# Fitting a helical minibinder to a putative pre-16S rRNA nuclease

How do you grip a surface where greasy side chains sit among charged ones? Covering the leucines and isoleucines pays off only if the neighbouring acids and bases, stripped of water, find new partners. That is the problem posed by this site on a putative pre-16S rRNA nuclease from Candidatus Andersenbacteria.

Target sequence: MSGVVALDIGNRYIGIATVDHSGKIPYRYATIDRKSEDALAALKKICDEEKISIIVAGVPFHVEDGSETDQTRKTREFIAQLKTVLPDILEYIEIDETLTSQEAKRLLGIEGAPIAEEHAEAARILLYEYLNQVI

Starting binder, 76 residues: QDLSSMSAEELIDLLMEMARALAKAFREARDNYYRAEREGGSRRRRRRRKREARRILRIYLDLLRYITRLYRRHHQ

The two are predicted to dock like this:
Amino acid sequence: MSGVVALDIGNRYIGIATVDHSGKIPYRYATIDRKSEDALAALKKICDEEKISIIVAGVPFHVEDGSETDQTRKTREFIAQLKTVLPDILEYIEIDETLTSQEAKRLLGIEGAPIAEEHAEAARILLYEYLNQVI
Amino acid sequence: QDLSSMSAEELIDLLMEMARALAKAFREARDNYYRAEREGGSRRRRRRRKREARRILRIYLDLLRYITRLYRRHHQ
């Protein structure tokens, strides 16, 4: 089975989730602090070590007309950079996170979780969305 | 099926099936909310559709967290 990671790409933190051996249950893998490390190098190392071939990324949209937000553009720009350093990735998949990312982070914020954990949880939910798609 | 007699693996599989159904219900409610926003529905209708989508989403997210805790206990 090809390895898969989901990314919640924020301005400061990138949340990362992957699946266990069963391929069924996503878990929080790591959070990259972009202020303290090179995100492209860190992701290259993770993807190489875990033999990742599929990257899932969340993208938000303006609900009113479906147009790109600044965050959508930044996410797509970061993915373009990833493609230059990760030749073994077979597929990059975008998932609408407009409601899910905000709600997941809001629920963890109520529980007092650190912001870095909120990003990894958002990535875990993205990966569930990928695995649970009926289309 | 009698839940009290299920193995942890059987229970996890059943709960994942329920999660897939909730995910589908969420996507339908989300699409209804998006439609209300994009078609210029009344403020009350847009708010109601958003609340419905968020309610289903919360149930789904709670189920996913429970599944994760159950899986971890079984595979410690």

Every structure and outcome here comes from computer modelling, with no laboratory measurement behind it. The binder meets the site with two helices, and each variant is built from, and compared with, the best so far: the working design.

## 1. D13L, L61M and L64F

Q: Binder Asp13 forms a salt bridge with target Lys24, Leu61 rests on target Glu103, Leu107 and Ile125, and Leu64 on target Tyr128. What do these hydrophobic replacements do?

A: They are predicted to diminish binding sharply, and no reliable pose emerges. Losing the charge pair or crowding the second helix could each be responsible.

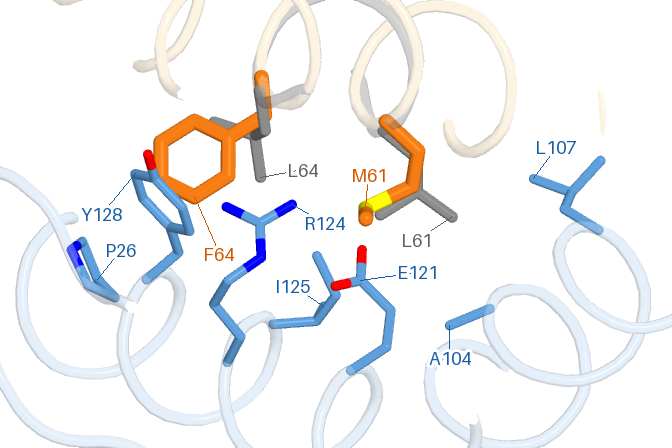
L61M and L64F overlaid on the earlier pose near target Leu107, Ile125 and Tyr128, with old side chains gray, new ones orange and target residues blue. Dashes in these pictures mark polar contacts in a single prediction; some don't hold up in repeat predictions, and the text doesn't count them.

## 2. I12V

Q: Binder Ile12 only grazes target Ile25. Does trimming a carbon matter?

A: The modelled interface holds level, and the working design stays. Valine grazes the same residue, suggesting a peripheral position.

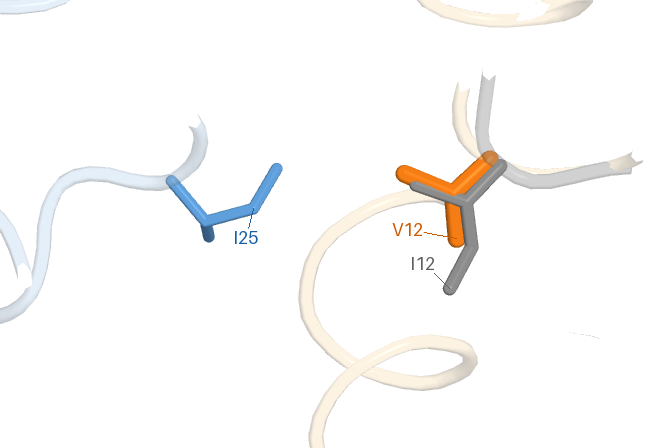
I12V beside target Ile25.

## 3. Y34L, L61Y and Y71N

Q: Binder Tyr34 touches target Val63 and hydrogen-bonds to Asp96, while Tyr71 touches target Ile25 and bonds to Asp20. What happens when both change, along with Leu61?

A: The modelled interface deteriorates badly. Leu34 cannot bond to target Asp96, and Tyr61 meets target Ala104 and Ile125 but leaves Glu103 and Leu107. Asn71 keeps its hydrogen bond, so the other two replacements look the likelier causes.

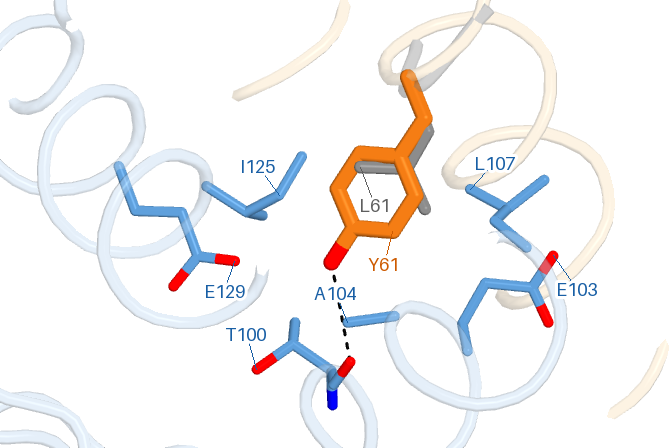
L61Y among target Glu103, Ala104, Leu107 and Ile125.

## 4. F26L and R65F

Q: Binder Phe26 covers target Leu99 and Thr100, and Arg65 pairs with target Glu111. How does moving the aromatic ring fare?

A: This variant is predicted to diminish binding. The pose shifts, with Phe65 against target Leu107 and Tyr128 and Leu26 only brushing target Glu129. The new packing apparently cannot repay the lost salt bridge and ring contacts.

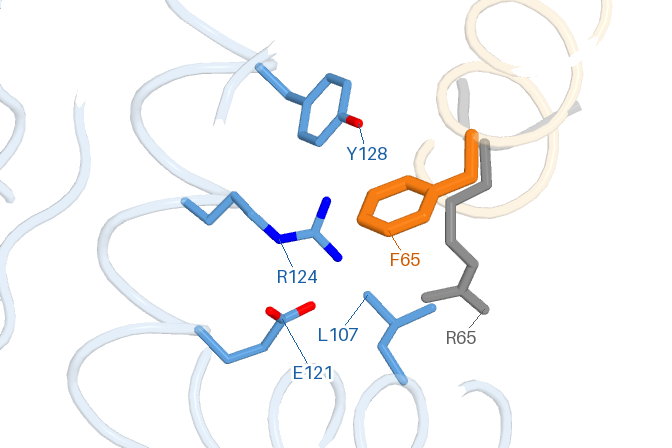
R65F near target Leu107 and Tyr128, with the old binder overlaid on the new pose.

## 5. Y34A, R54E and L64M

Q: Binder Arg54 pairs with target Glu103 but lies near target Arg106. What if its charge flips while Tyr34 and Leu64 also change?

A: Predicted binding diminishes steeply, with no dependable pose. Glu54 might repel target Glu103, and alanine cannot reproduce Tyr34's hydrogen bond, but the effects are inseparable.

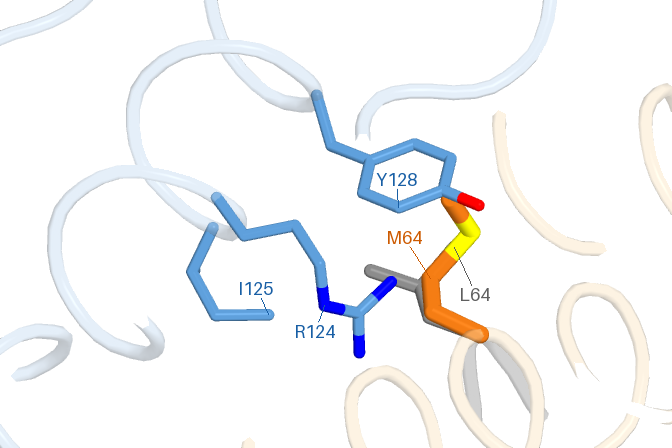
L64M overlaid on the earlier pose near target Arg124, Ile125 and Tyr128.

## 6. F26L and R38T

Q: Binder Arg38 hydrogen-bonds to the backbone of target Val63. What follows from shortening it while replacing Phe26's ring?

A: The modelled interface deteriorates severely, leaving placement uncertain. Threonine probably cannot reach that loop. F26L has now appeared in two setbacks, though never alone.

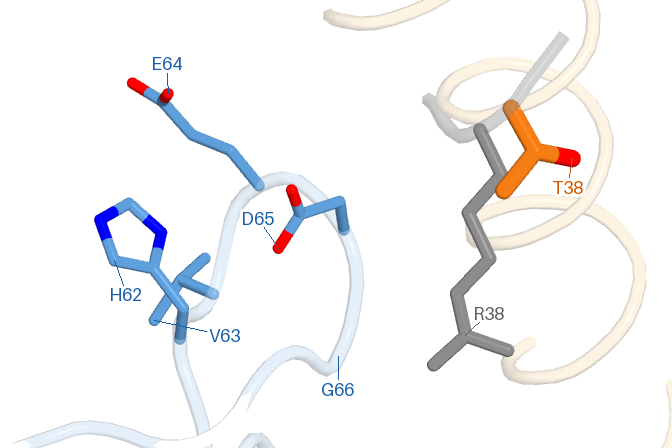
R38T by the target loop from His62 to Gly66.

## 7. A23S and Y60F

Q: Binder Ala23 skims target Asn132, to which Tyr60 hydrogen-bonds. What comes of adding one hydroxyl and removing another?

A: A large deterioration of the modelled interface. Ser23 still just skims target Asn132, and Phe60 only brushes it and Glu129. Serine seems no substitute for the tyrosine's bond.

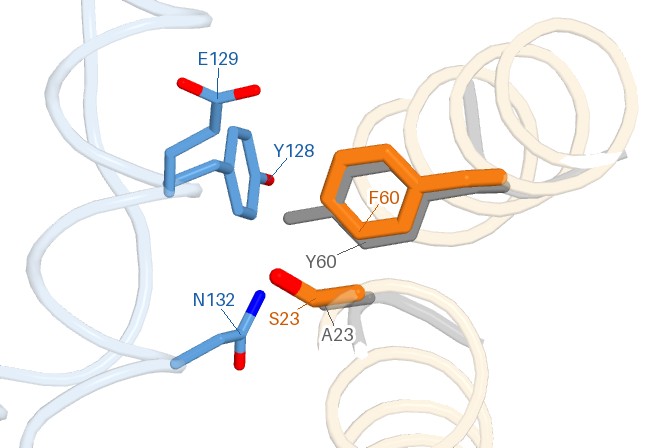
Y60F and A23S around target Tyr128, Glu129 and Asn132.

## 8. R30E and Y60F

Q: Binder Arg30 forms a salt bridge with target Asp96. What does reversing its charge do, alongside removal of Tyr60's hydroxyl?

A: The pair is predicted to diminish binding greatly, and no convincing pose remains. Facing acids plausibly repel, although Y60F may share the blame.

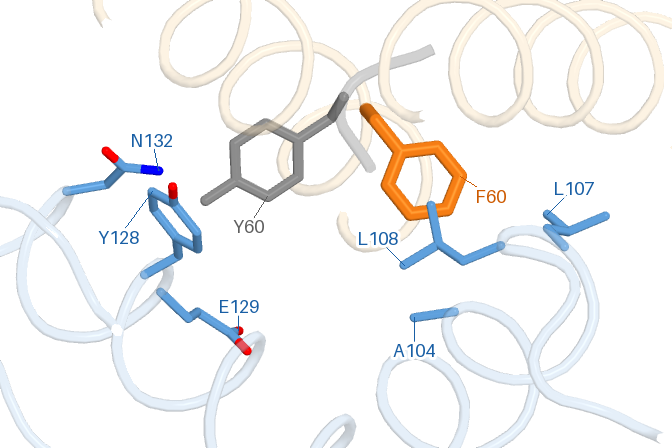
Y60F near target Tyr128, Glu129 and Asn132.

## 9. R27D

Q: Binder Arg27 makes only glancing contact with target Asn132 and Gln133. Can it be an aspartate?

A: The modelled interface deteriorates drastically, without a trustworthy pose. Such slight contacts do not explain this. Repulsion from nearby target Glu129 might, as might aspartate's poor fit in helices.

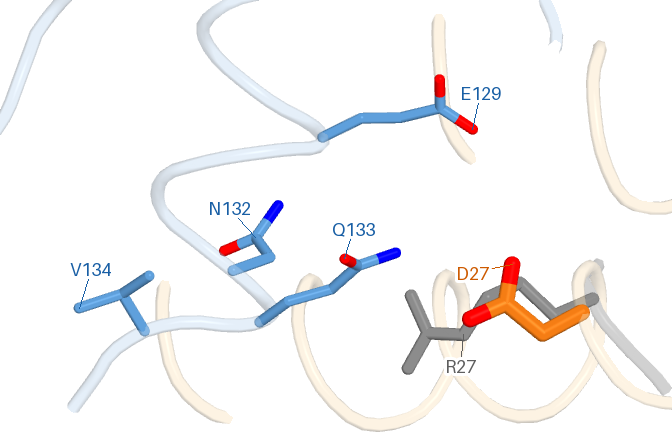
R27D near target Glu129, Asn132 and Gln133.

## 10. M16L and Y60A

Q: Binder Met16 leans on target Tyr128, and Tyr60 bonds to target Asn132. How do leucine and alanine do there?

A: Together they are predicted to diminish binding heavily, and the pose becomes unreliable. Deleting Tyr60's ring and hydroxyl is the bigger chemical change, making it the stronger suspect.

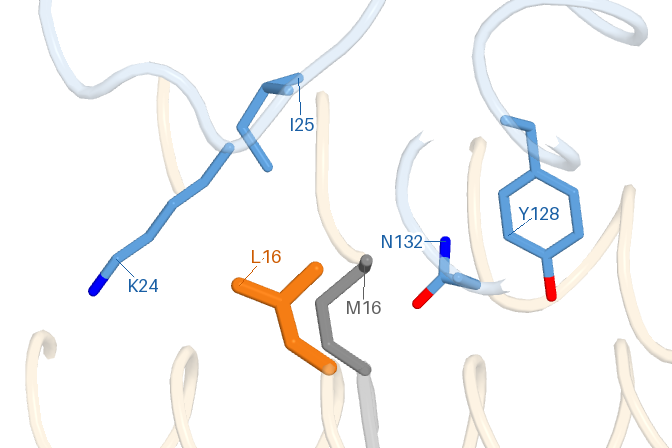
M16L near target Lys24, Ile25 and Tyr128.

## 11. Y33W, E37I and L61I

Q: Binder Tyr33 touches target Val63 and Leu99, Glu37 touches Val63, and Leu61 lies against the target's helices. What do a larger ring and two isoleucines bring?

A: The modelled interface improves, and this becomes the working design. Trp33 adds target Thr98 to its contacts, Ile37 adds Glu64, and Ile61 adds Ala104. Binder Arg30 gains hydrogen bonds to the target backbone at Asp96 and Thr98, while Arg54 loses its salt bridge. Closer packing is a likely reason, but no single replacement can claim it.

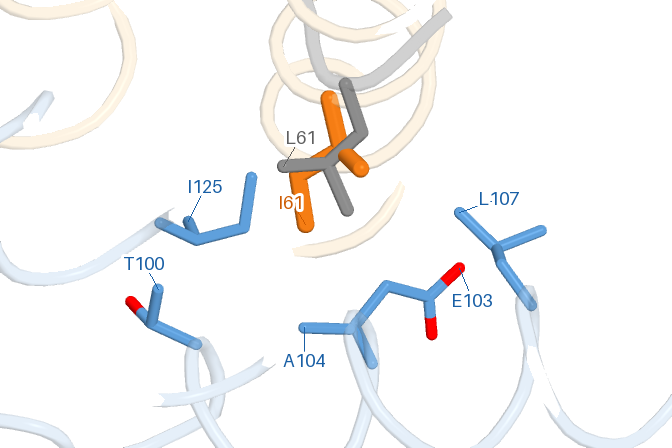
L61I among target Glu103, Ala104, Leu107 and Ile125.

## 12. A19M, F26H and Y60M

Q: Binder Ala19 barely reaches target Asn132, Phe26 rests on target Leu99, and Tyr60 retains its hydrogen bond. What do two methionines and a histidine change?

A: Predicted binding diminishes dramatically. Met19 reaches target Tyr128, but His26 and Met60 hardly touch the target. One new contact probably cannot offset the lost ring packing and bond.

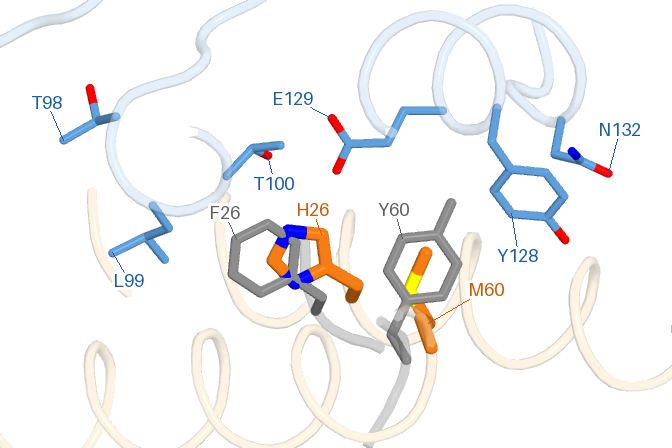
F26H and Y60M near target Leu99, Tyr128, Glu129 and Asn132.

## 13. L64M and Y71H

Q: Binder Leu64 sits on target Ile125 and Tyr128, and Tyr71 bonds to target Asp20. Can methionine and histidine stand in?

A: The modelled interface deteriorates by a wide margin. Met64 gains a backbone hydrogen bond with target Tyr128 but leaves Ile125. His71 touches target Ile25 without bonding to Asp20, and binder Arg30 loses its salt bridge. These losses may add up.

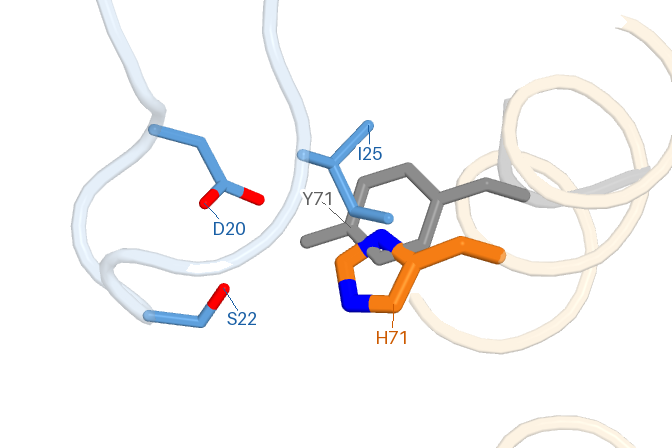
Y71H near target Asp20, Ser22 and Ile25.

## 14. M16L

Q: Binder Met16 still leans on target Tyr128. What does leucine do on its own?

A: It is predicted to boost binding and joins the working design. Leu16 turns to target Lys24 and Ile25, while binder Arg20 and Ala23 settle against target Ile135 and Asn132, respectively. The compact side chain may let the helix seat more closely. This points toward Y60A in variant 10, although the background has since changed.

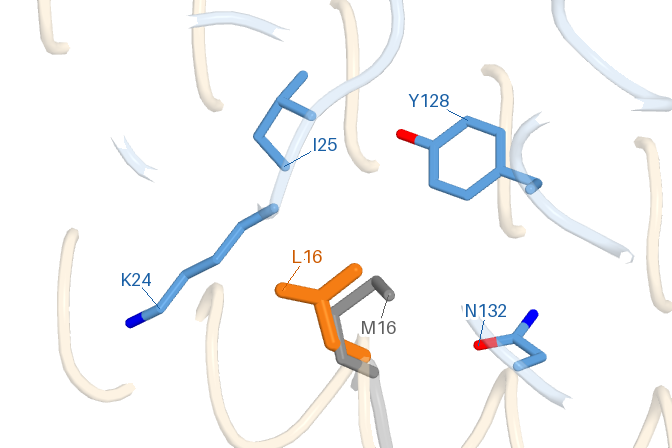
M16L near target Lys24, Ile25 and Tyr128.

## 15. R30T and Y34S

Q: Binder Arg30 and Tyr34 both hydrogen-bond to target Asp96 and Thr98, with Arg30 also pairing its charge. Can small hydroxyl side chains do this job?

A: The modelled interface deteriorates profoundly, and no credible pose survives. Both are probably too short, and neither supplies a positive charge.

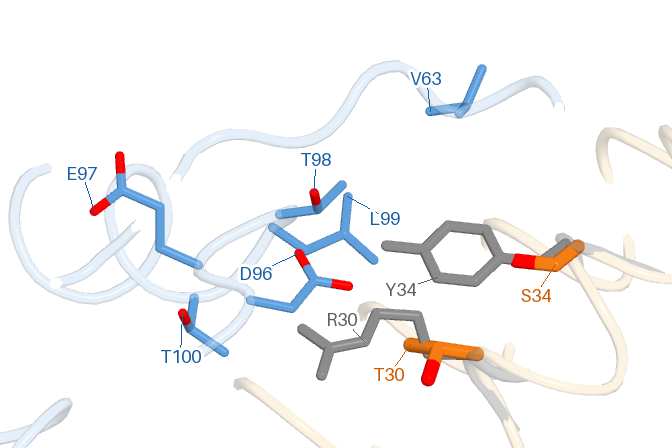
R30T and Y34S overlaid on the earlier pose near target Asp96, Thr98 and Leu99.

## 16. Y60F

Q: Binder Tyr60 bonds to target Asn132. What happens when only its hydroxyl goes?

A: That is predicted to diminish binding. Phe60 merely brushes target Ile125 and Tyr128, and the new contacts of binder Arg20 and Ala23 vanish. The hydroxyl appears to hold this region in place, consistent with every earlier replacement here.

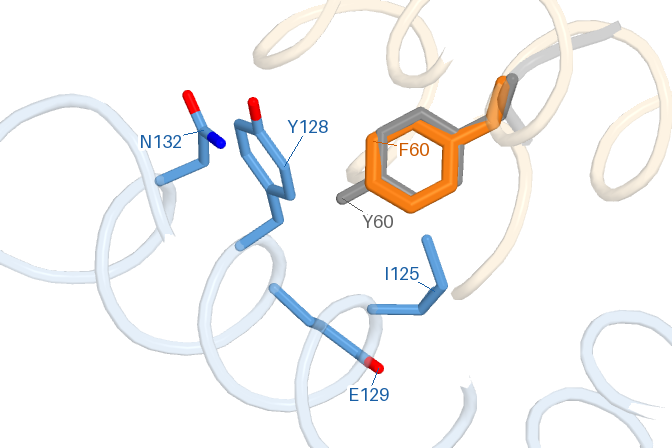
Y60F near target Ile125, Tyr128 and Asn132.

## 17. I12F, L16F and L64F

Q: Binder Ile12 grazes target Ile25, Leu16 meets Lys24 and Ile25, and Leu64 meets Ile125 and Tyr128. What do three phenylalanines offer?

A: Predicted binding diminishes substantially. Phe12 finds no lasting partner, Phe16 keeps the same ones, and Phe64 adds target Pro26 and Arg124. The contacts do not explain the decline, though the extra bulk may strain the fit.

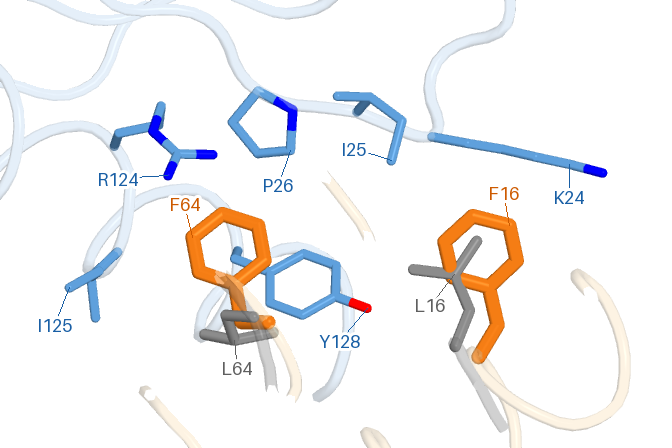
L64F and L16F around target Lys24, Ile25, Ile125 and Tyr128.

## 18. A23L and D62L

Q: Binder Ala23 rests on target Asn132, and Asp62 scarcely touches target Leu107. What does leucine do at both positions?

A: The modelled interface improves, giving a new working design. Leu23 lies against target Glu129 and Leu62 against Leu107. Binder Glu9 now pairs with target Lys24, and Arg27 with Glu129, though Leu16 leaves Ile25. Added packing and charge pairing probably both help, and neither replacement can be credited alone.

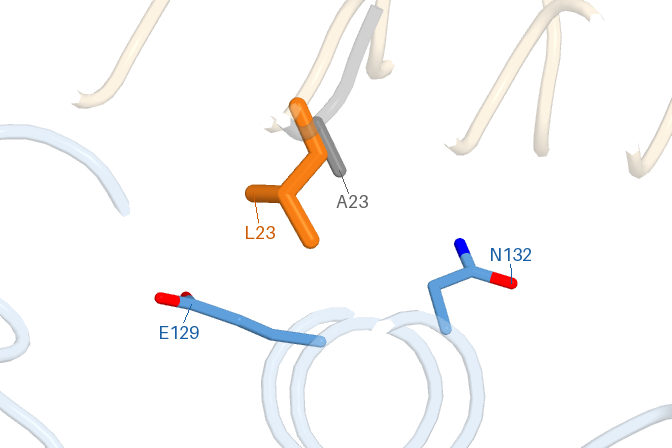
A23L beside target Glu129 and Asn132.

## What this target wants

The best design overall carries M16L, A23L, Y33W, E37I, L61I and D62L. It has a confidently modelled pose and is predicted to bind far better than the start.

Final sequence: QDLSSMSAEELIDLLLEMARALLKAFREARDNWYRAIREGGSRRRRRRRKREARRILRIYILLLRYITRLYRRHHQ

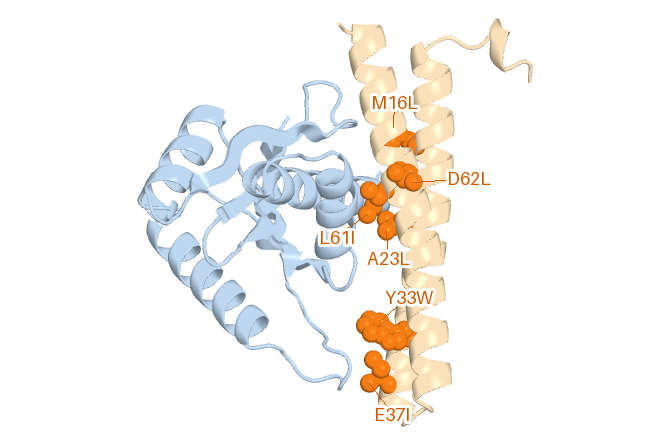
The final complex, with the target pale blue, the binder pale orange and changed side chains as orange spheres.

The predictions favor aromatic binder residues, Phe26 and Trp33, over target Leu99, and branched aliphatic ones, Leu57, Ile61, Leu62 and Leu64, along the helical surface bearing target Thr100, Leu107, Ile125 and Tyr128. Leu16, Leu23 and Ile37 extend that packing.

Around it, they favor polar side chains with reach: binder Arg30 and Tyr34 at target Asp96 and Thr98, Tyr60 at Asn132, and Tyr71 at Asp20. Charges are matched, with binder Arg27 facing target Glu129, Arg65 facing Glu111, and Glu9 and Asp13 facing Lys24.

The clearest things to avoid, each tried alone, are an aspartate at binder position 27 and losing Tyr60's hydroxyl. With less certainty, since these changes came in groups, the predictions also disfavor acids at binder positions 30 and 54, short side chains at 30 and 34, replacing Phe26, and bulky rings at 61 and 64.